Side-chain changes in a minibinder against a Bdellovibrio fimbrial protein

The target was a fimbrial protein from Bdellovibrio, or possibly one domain of it. Its binding site was a surface of strands and loops rich in serine, threonine and alanine.

Target sequence: MKMIKTLAAVSALAFSVNTFAASQGALTITGVVANNTYLSLTSMGGNDANVDQTLNVDQIVNGAVTSKTFASIFHEVSNSTGGYKITVSSAQAGELRGPGTAKVKYSLDYSSAKISIANCALTAACEASSGALTAKTSSAVSVVVKATSTAAEIAALPSGTYSDVVTVTIAAQ

Starting binder, 82 residues: QKNLSSKEEKIYQEKIFNELLSELANGKKIEEVKKEAEERLPKDSIYRKFLTELLDLYDKNPELREIKKLMKAYDELAKKYQ

Here is the predicted structure of the unmutated complex.
Amino acid sequence: MKMIKTLAAVSALAFSVNTFAASQGALTITGVVANNTYLSLTSMGGNDANVDQTLNVDQIVNGAVTSKTFASIFHEVSNSTGGYKITVSSAQAGELRGPGTAKVKYSLDYSSAKISIANCALTAACEASSGALTAKTSSAVSVVVKATSTAAEIAALPSGTYSDVVTVTIAAQ
Amino acid sequence: QKNLSSKEEKIYQEKIFNELLSELANGKKIEEVKKEAEERLPKDSIYRKFLTELLDLYDKNPELREIKKLMKAYDELAKKYQ
Repeated sequence: MKMIKTLAAVSALAFSVNTFAASQGALTITGVVANNTYLSLTSMGGNDANVDQTLNVDQIVNGAVTSKTFASIFHEVSNSTGGYKITVSSAQAGELRGPGTAKVKYSLDYSSAKISIANCALTAACEASSGALTAKTSSAVSVVVKATSTAAEIAALPSGTYSDVVTVTIAAQ
Repeated sequence: QKNLSSKEEKIYQEKIFNELLSELANGKKIEEVKKEAEERLPKDSIYRKFLTELLDLYDKNPELREIKKLMKAYDELAKKYQ
């Protein structure tokens, strides 16, 4: 045994001892991994109390584009062995509402490695499940906002602010 | 503001990262995105390093134009930076 110097660390470790008849020890290490399922603003973890974001859709409302992608806006984090479910809904049933009765209809794609929701009209909630998990996962989320109003309808809109609120809910399964 | 806490600085830099990745996904040329990354993220930023590697993967792998595959590549690469 090369001990030189480093008696060390003890260790922890210590001892040694090690050569004594009839003395044996066993150390059992147990751990409990809590079931955590949440949304996080950052790729590096943390359960954020508020993951709200405002997505700029000016180009949709002014007709410059029909589709706009927002990448890695937040992360689905879960260690639930049954997986999780994502539910997406809008306050205004998939309408960016402006002055008076003016509106831009839109649909939403919501994508991560675990979740695919395509062409959600948001007239009712859309949902999808991750499936079972074998490890704690963190999955980056992107959304695509797609105008479903026609170019002519958008070109006829009055000036003003057009908005909606989308709620994303994550729940362990 | 220049005097951000360590946590605030990370959130700010990741926000810049996400904006740049979104610009790429919306059709901005990769060379322009790389230039913006050099202008907006510090040279020793973990987020600049991460974005640079992700952009290289994107450039070399045409399938990453599909957003779900790009997010999967994001997730795998992020393990290196945790």

All structures were predicted, and the binding outcomes were computed from them rather than measured.

In the starting model, Glu14 on binder helix 1 hydrogen-bonded to target Ser43 and His75, while binder Asn18, Leu21, Ser22, Ala25 and Asn26 lay along target Thr69, Ala71 and Ser72. Binder helix 4 contributed Ile67, Lys68, Met71, Lys72, Tyr74 and Asp75. Each variant was made by changing the running best, initially this design.

Asn18Lys with Asn26Asp was predicted to reduce binding sharply. The asparagines had hydrogen-bonded to the target backbone at Ser72 and Thr69, respectively, and the variant could not be placed reliably. Charged groups may suit these sites poorly, although the two effects were not separated.

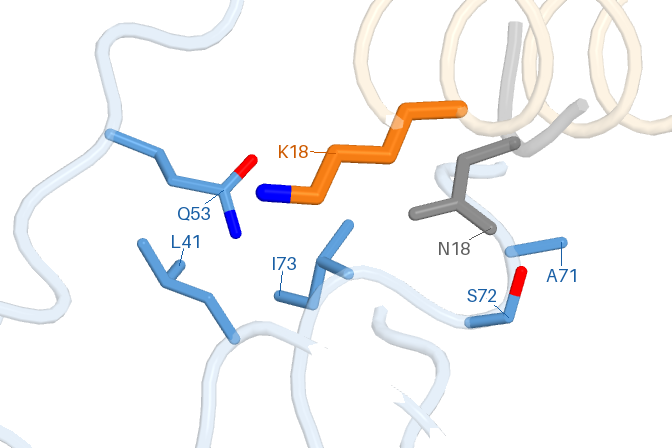
Asn18Lys superimposed on the earlier pose near target Gln53, Ala71 and Ser72, with the old side chain gray, the new one orange and target residues blue. Dashes in these pictures mark polar contacts in a single prediction; the text follows the consensus of the predictions, so the two can differ.

For predicted binding, Ile11Leu, Asn18Glu and Asn26Val were very harmful together. No dependable binding arrangement emerged. Binder Ile11 had only grazed target Thr42, so the lost asparagines were the likelier cause; valine has no polar side-chain group to offer the backbone of target Thr69.

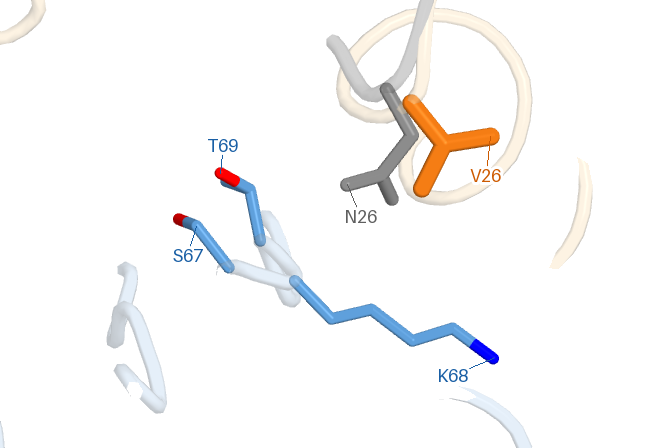
Asn26Val superimposed on the earlier pose, beside target Ser67, Lys68 and Thr69.

Following Tyr47Ser and Met71Gln, the binder was expected to bind far more weakly, and its placement became uncertain. Binder Tyr47 had been peripheral, whereas Met71 had rested against target Ser72, Ala140 and Ser142. A polar amide may have replaced that packing poorly, or losing the tyrosine may have disturbed the fold.

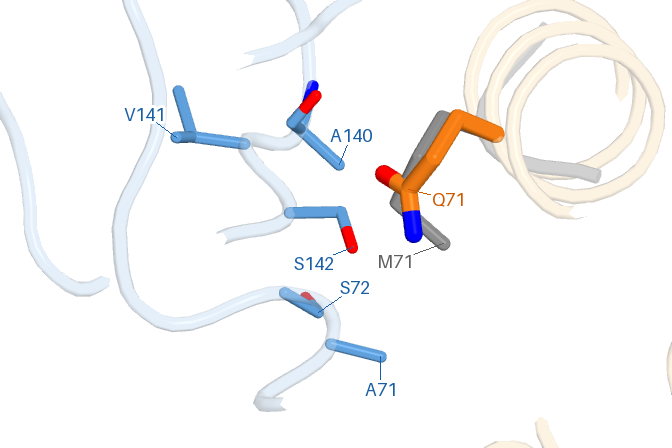
Met71Gln with target Ser72, Ala140 and Ser142.

Phe17Met, Asn18Met and Gln82Tyr seemed inconsequential for predicted binding and were not kept. Binder Met18 traded hydrogen bonds for packing against target Gln53, Ser72 and Ile73, while the other new residues made no lasting contact. Position 18 apparently could do without hydrogen bonds in this setting.

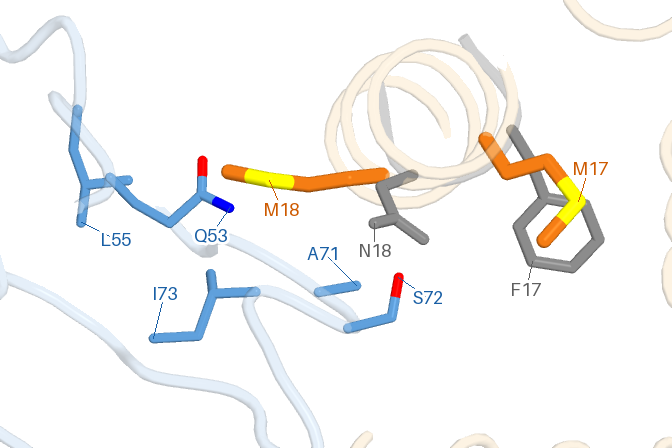
Asn18Met and Phe17Met with target Gln53, Ser72 and Ile73.

The variant carrying Glu14Asn, Lys68Glu and Lys72Tyr was predicted to bind more weakly than the running best. Binder Asn14 bonded to the backbone of target Leu41 instead of to Ser43 and His75, and binder Tyr72 only brushed target Ala113. Binder Glu68 lost the lysine's bonds to target Ser112, Ile115 and Ser116, plausibly because a carboxylate cannot donate hydrogen bonds.

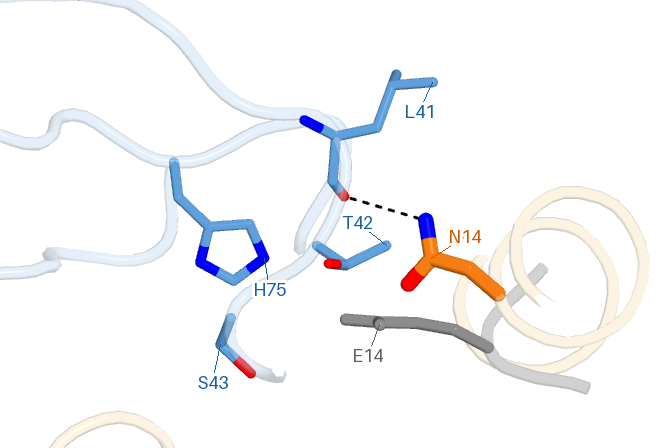
Glu14Asn with target Leu41, Thr42, Ser43 and His75.

For Leu21Glu with Tyr81Phe, the prediction was greatly reduced binding. Binder Leu21 had covered target Ala71, while Tyr81 had scarcely reached target Met44. The variant had no reliable placement, perhaps because burying a charge against alanine's methyl group is costly.

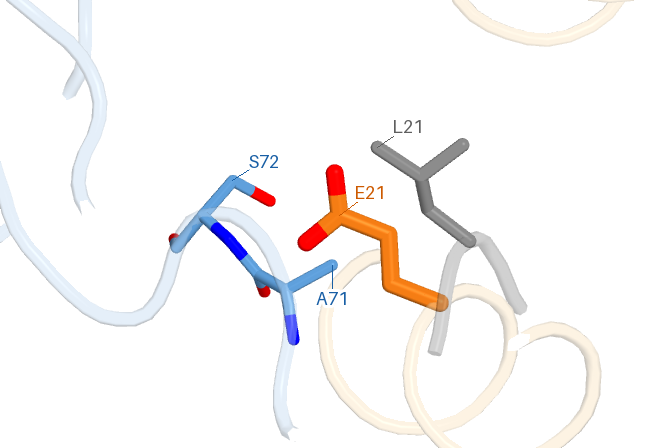
Leu21Glu superimposed on the earlier pose, beside target Ala71 and Ser72.

Lys7Tyr with Asn18Ser was beneficial for predicted binding, and this variant became the running best. Binder Tyr7 hydrogen-bonded to target Asp48, where lysine had made no stable contact. The shorter Ser18 bonded to the target backbone at Ala71 as well as Ser72. Either change, or both, could have supplied the gain.

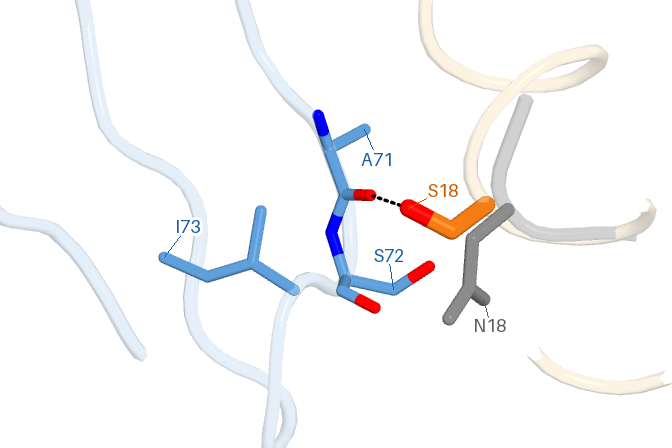
Asn18Ser with target Ala71, Ser72 and Ile73.

After Ser5Gly, Lys72Ala and Ala78Phe, modelled binding was about as strong as before, and the running best stood. Binder position 5 stayed off the interface, and Ala72 largely withdrew from target Ala113. Binder Phe78 met target Ser43 and Met44, but binder Gln82 lost its contact with Met44, possibly offsetting the gain.

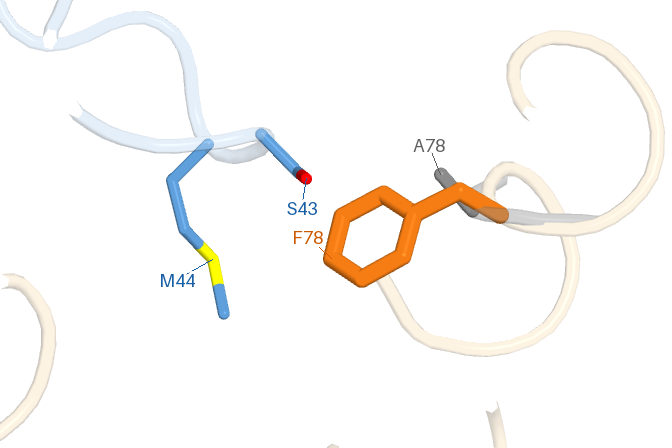
Ala78Phe with target Ser43 and Met44.

Placed in the running best, Tyr12Glu, Leu51Phe and Ala78Phe appeared neutral for predicted binding and were not retained. Binder positions 12 and 51 did not engage the target. Phe78 again covered target Ser43 and Met44, suggesting that extra packing there offered little.

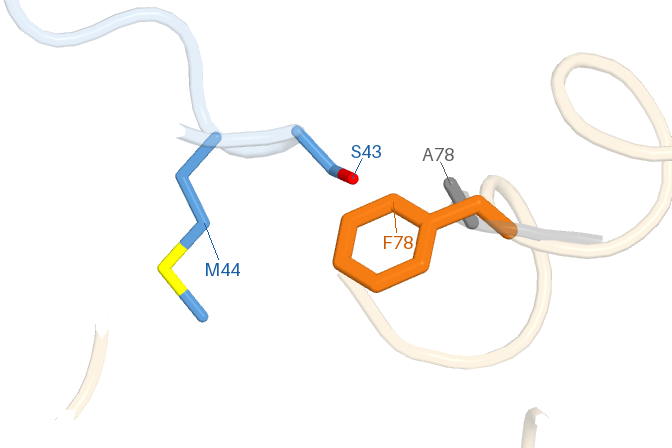
Ala78Phe beside target Ser43 and Met44.

With Glu14Trp, Leu21Val and Gln82Lys, computed binding was weaker than that of the running best. Binder Val21 still touched target Ala71, and Lys82 bonded to the backbone of target Ser43. Binder Trp14 spread over target Leu41, Thr42, Ile73 and His75 but lost glutamate's hydrogen bond to His75, for which bulk may have been a poor substitute.

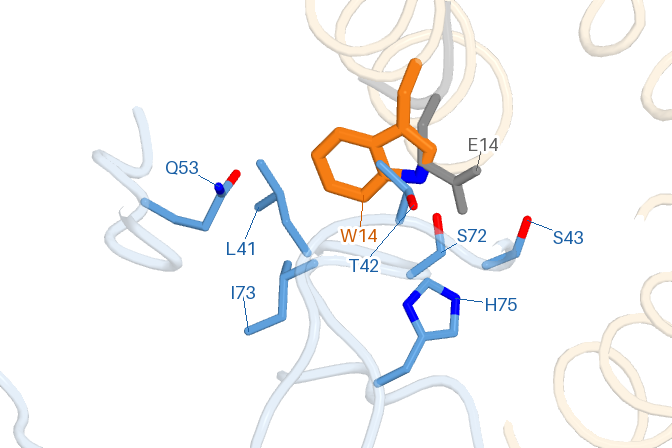
Glu14Trp with target Leu41, Thr42, Ile73 and His75.

Leu21Arg with Lys72Glu was predicted to reduce binding severely. The old side chains had rested on target Ala71 and Ala113, and the new complex could not be modelled with confidence. Both charges had now fared badly at binder position 21, suggesting a nonpolar preference, although neither was tested alone.

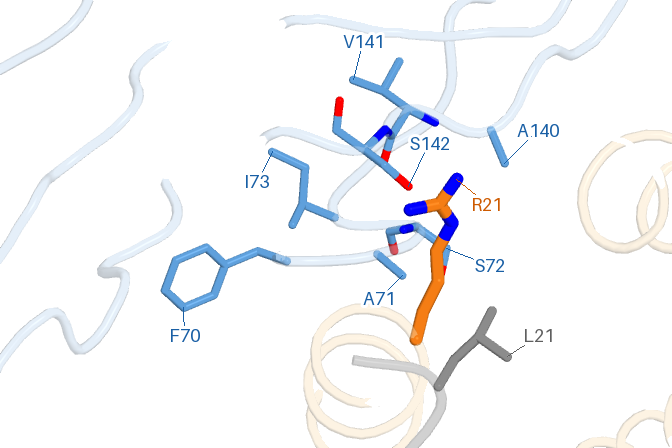
Leu21Arg superimposed on the earlier pose, near target Phe70, Ala71 and Ser72.

For predicted binding, Gln13Asn, Lys49Glu and Lys72Ala were beneficial, and all three entered the running best. Binder positions 13 and 49 made no sustained target contact, and Ala72 kept little of lysine's contact with target Ala113. Elsewhere, binder Tyr7 gained hydrogen bonds to target Ser40, Thr42 and the Gly46 backbone, while binder Leu21 stopped packing against target Ala71. The changed residues' own contacts did not explain the improvement.

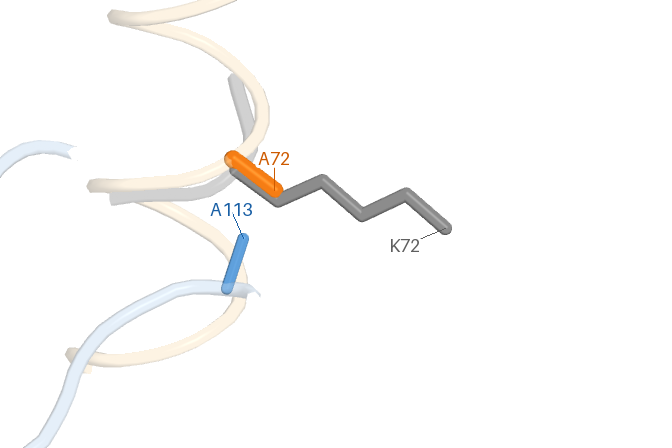
Lys72Ala with target Ala113.

Following Ser18Asn and Met71Ser, the binder was expected to bind much more weakly. Binder Asn18 still touched target Ser72 but lacked serine's bonds to the backbone. Binder Ser71 hardly reached target Ala140 and Ser142, consistent with a need for methionine's long nonpolar side chain.

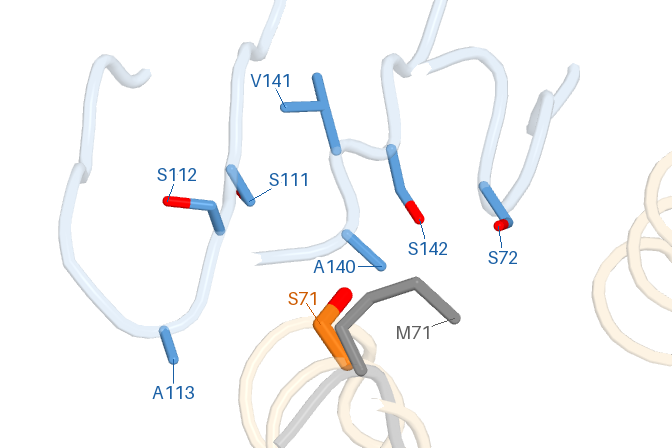
Met71Ser with target Ser72, Ala140 and Ser142.

Ser22Gly with Gln82Ser seemed to make little difference to predicted binding, and neither was kept. Binder Gly22 lost the hydrogen bond to the backbone of target Ala71, and Ser82 lost faint contacts with target Ser43 and Met44. These interactions were apparently dispensable.

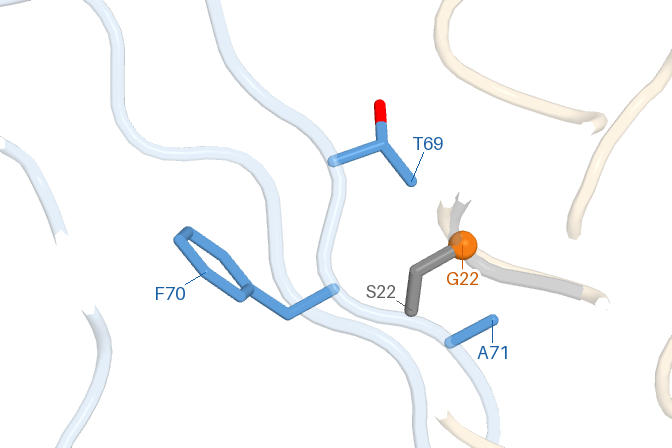
Ser22Gly with target Thr69, Phe70 and Ala71.

The variant with Tyr7Arg, Asn26His and Gln82Lys was predicted to bind far more weakly than the running best. Binder Arg7 kept hydrogen bonds to target Ser40 and Thr42 and formed a salt bridge with Asp48, but lost target Gly45 and Gly46. Binder His26 touched target Lys68 instead of bonding to the Thr69 backbone, and binder Lys82 stayed marginal. The salt bridge apparently could not offset these losses.

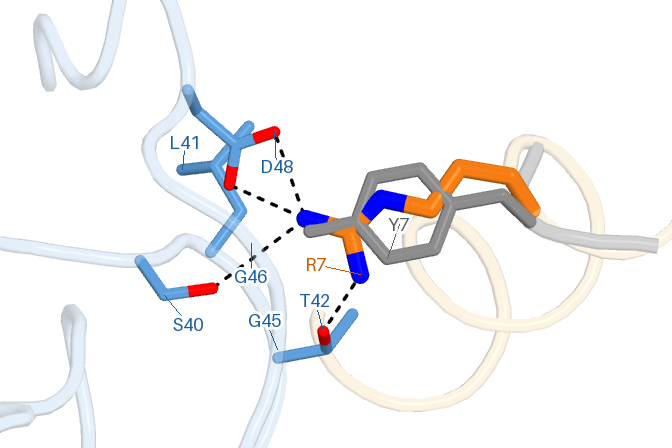
Tyr7Arg with target Ser40, Thr42, Gly45, Gly46 and Asp48.

Tyr7Gln, Ile67Phe and Gln82Ser greatly reduced computed binding. Binder Gln7 lost tyrosine's hydrogen-bond network, and Ser82 made no lasting contact. Binder Phe67 added packing against target Ala71, but neighboring binder Lys68 lost its bonds to target Ile115 and Ser116. Both helices may therefore have lost some grip.

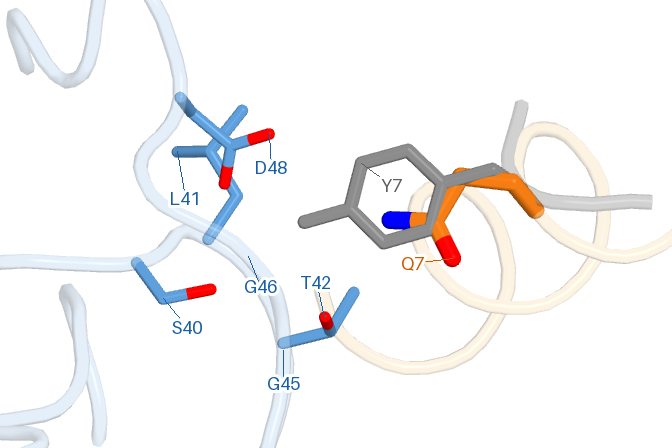
Tyr7Gln with target Ser40, Thr42, Gly46 and Asp48.

For predicted binding, Ile11Val, Glu14Gln and Ala78Lys were very harmful. Binder Val11 no longer reached target Leu41, and Gln14 hydrogen-bonded to target Ser72 instead of His75. Binder Lys78 gained bonds to target Ser138, but Tyr7 lost its hold on target Ser40 and Thr42. Even conservative changes may thus have unsettled helix 1, although the lysine could also have contributed.

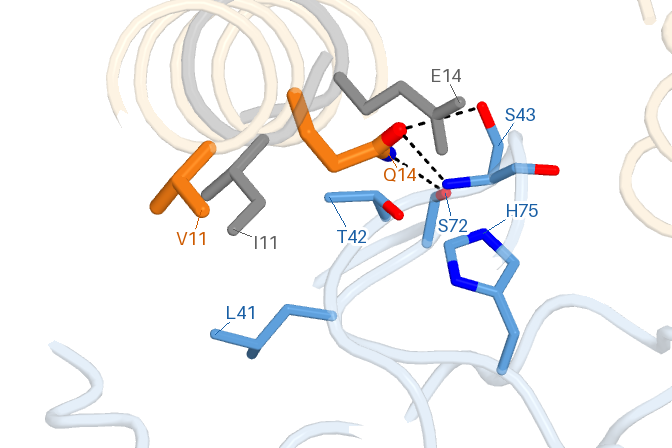
Glu14Gln and Ile11Val with target Leu41, Thr42, Ser72 and His75.

The best design overall carried Lys7Tyr, Gln13Asn, Asn18Ser, Lys49Glu and Lys72Ala. Its interface was modelled with confidence, and it was predicted to bind better than the starting design.

Final sequence: QKNLSSYEEKIYNEKIFSELLSELANGKKIEEVKKEAEERLPKDSIYREFLTELLDLYDKNPELREIKKLMAAYDELAKKYQ

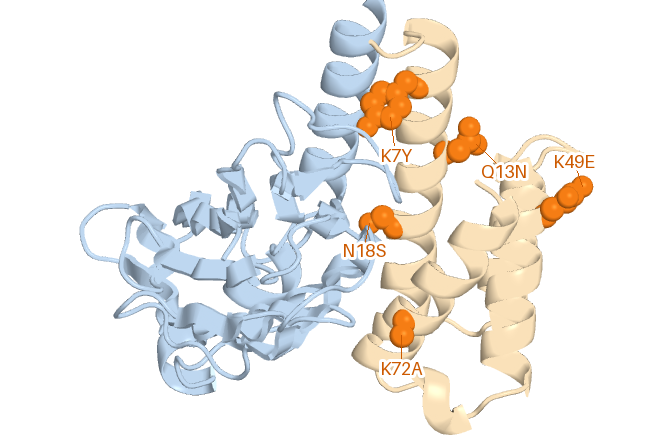
The whole final complex, with the target pale blue, the binder pale orange and side chains that differ from the start as orange spheres.

The predictions favored a binder that hydrogen-bonded to this target's backbone and polar side chains while packing over its small residues. Because changes came in groups, preferences at single positions remained inferences. On binder helix 1, these were Tyr7 reaching target Ser40, Thr42 and Asp48, Ile11 against target Leu41, Glu14 bonded to target His75, and Asn26 bonded to the backbone of target Thr69. Binder position 18 suited an uncharged residue such as serine, and position 21 a nonpolar one. On binder helix 4, the predictions favored keeping Ile67, the hydrogen-bond donor Lys68 and the long nonpolar Met71; Tyr74 and Asp75 also made contacts but were never varied. They disfavored variants with charges at binder positions 18 or 21, polar residues at 71, or replacements of Tyr7, Glu14 or Asn26, and showed no reward for added bulk at 78.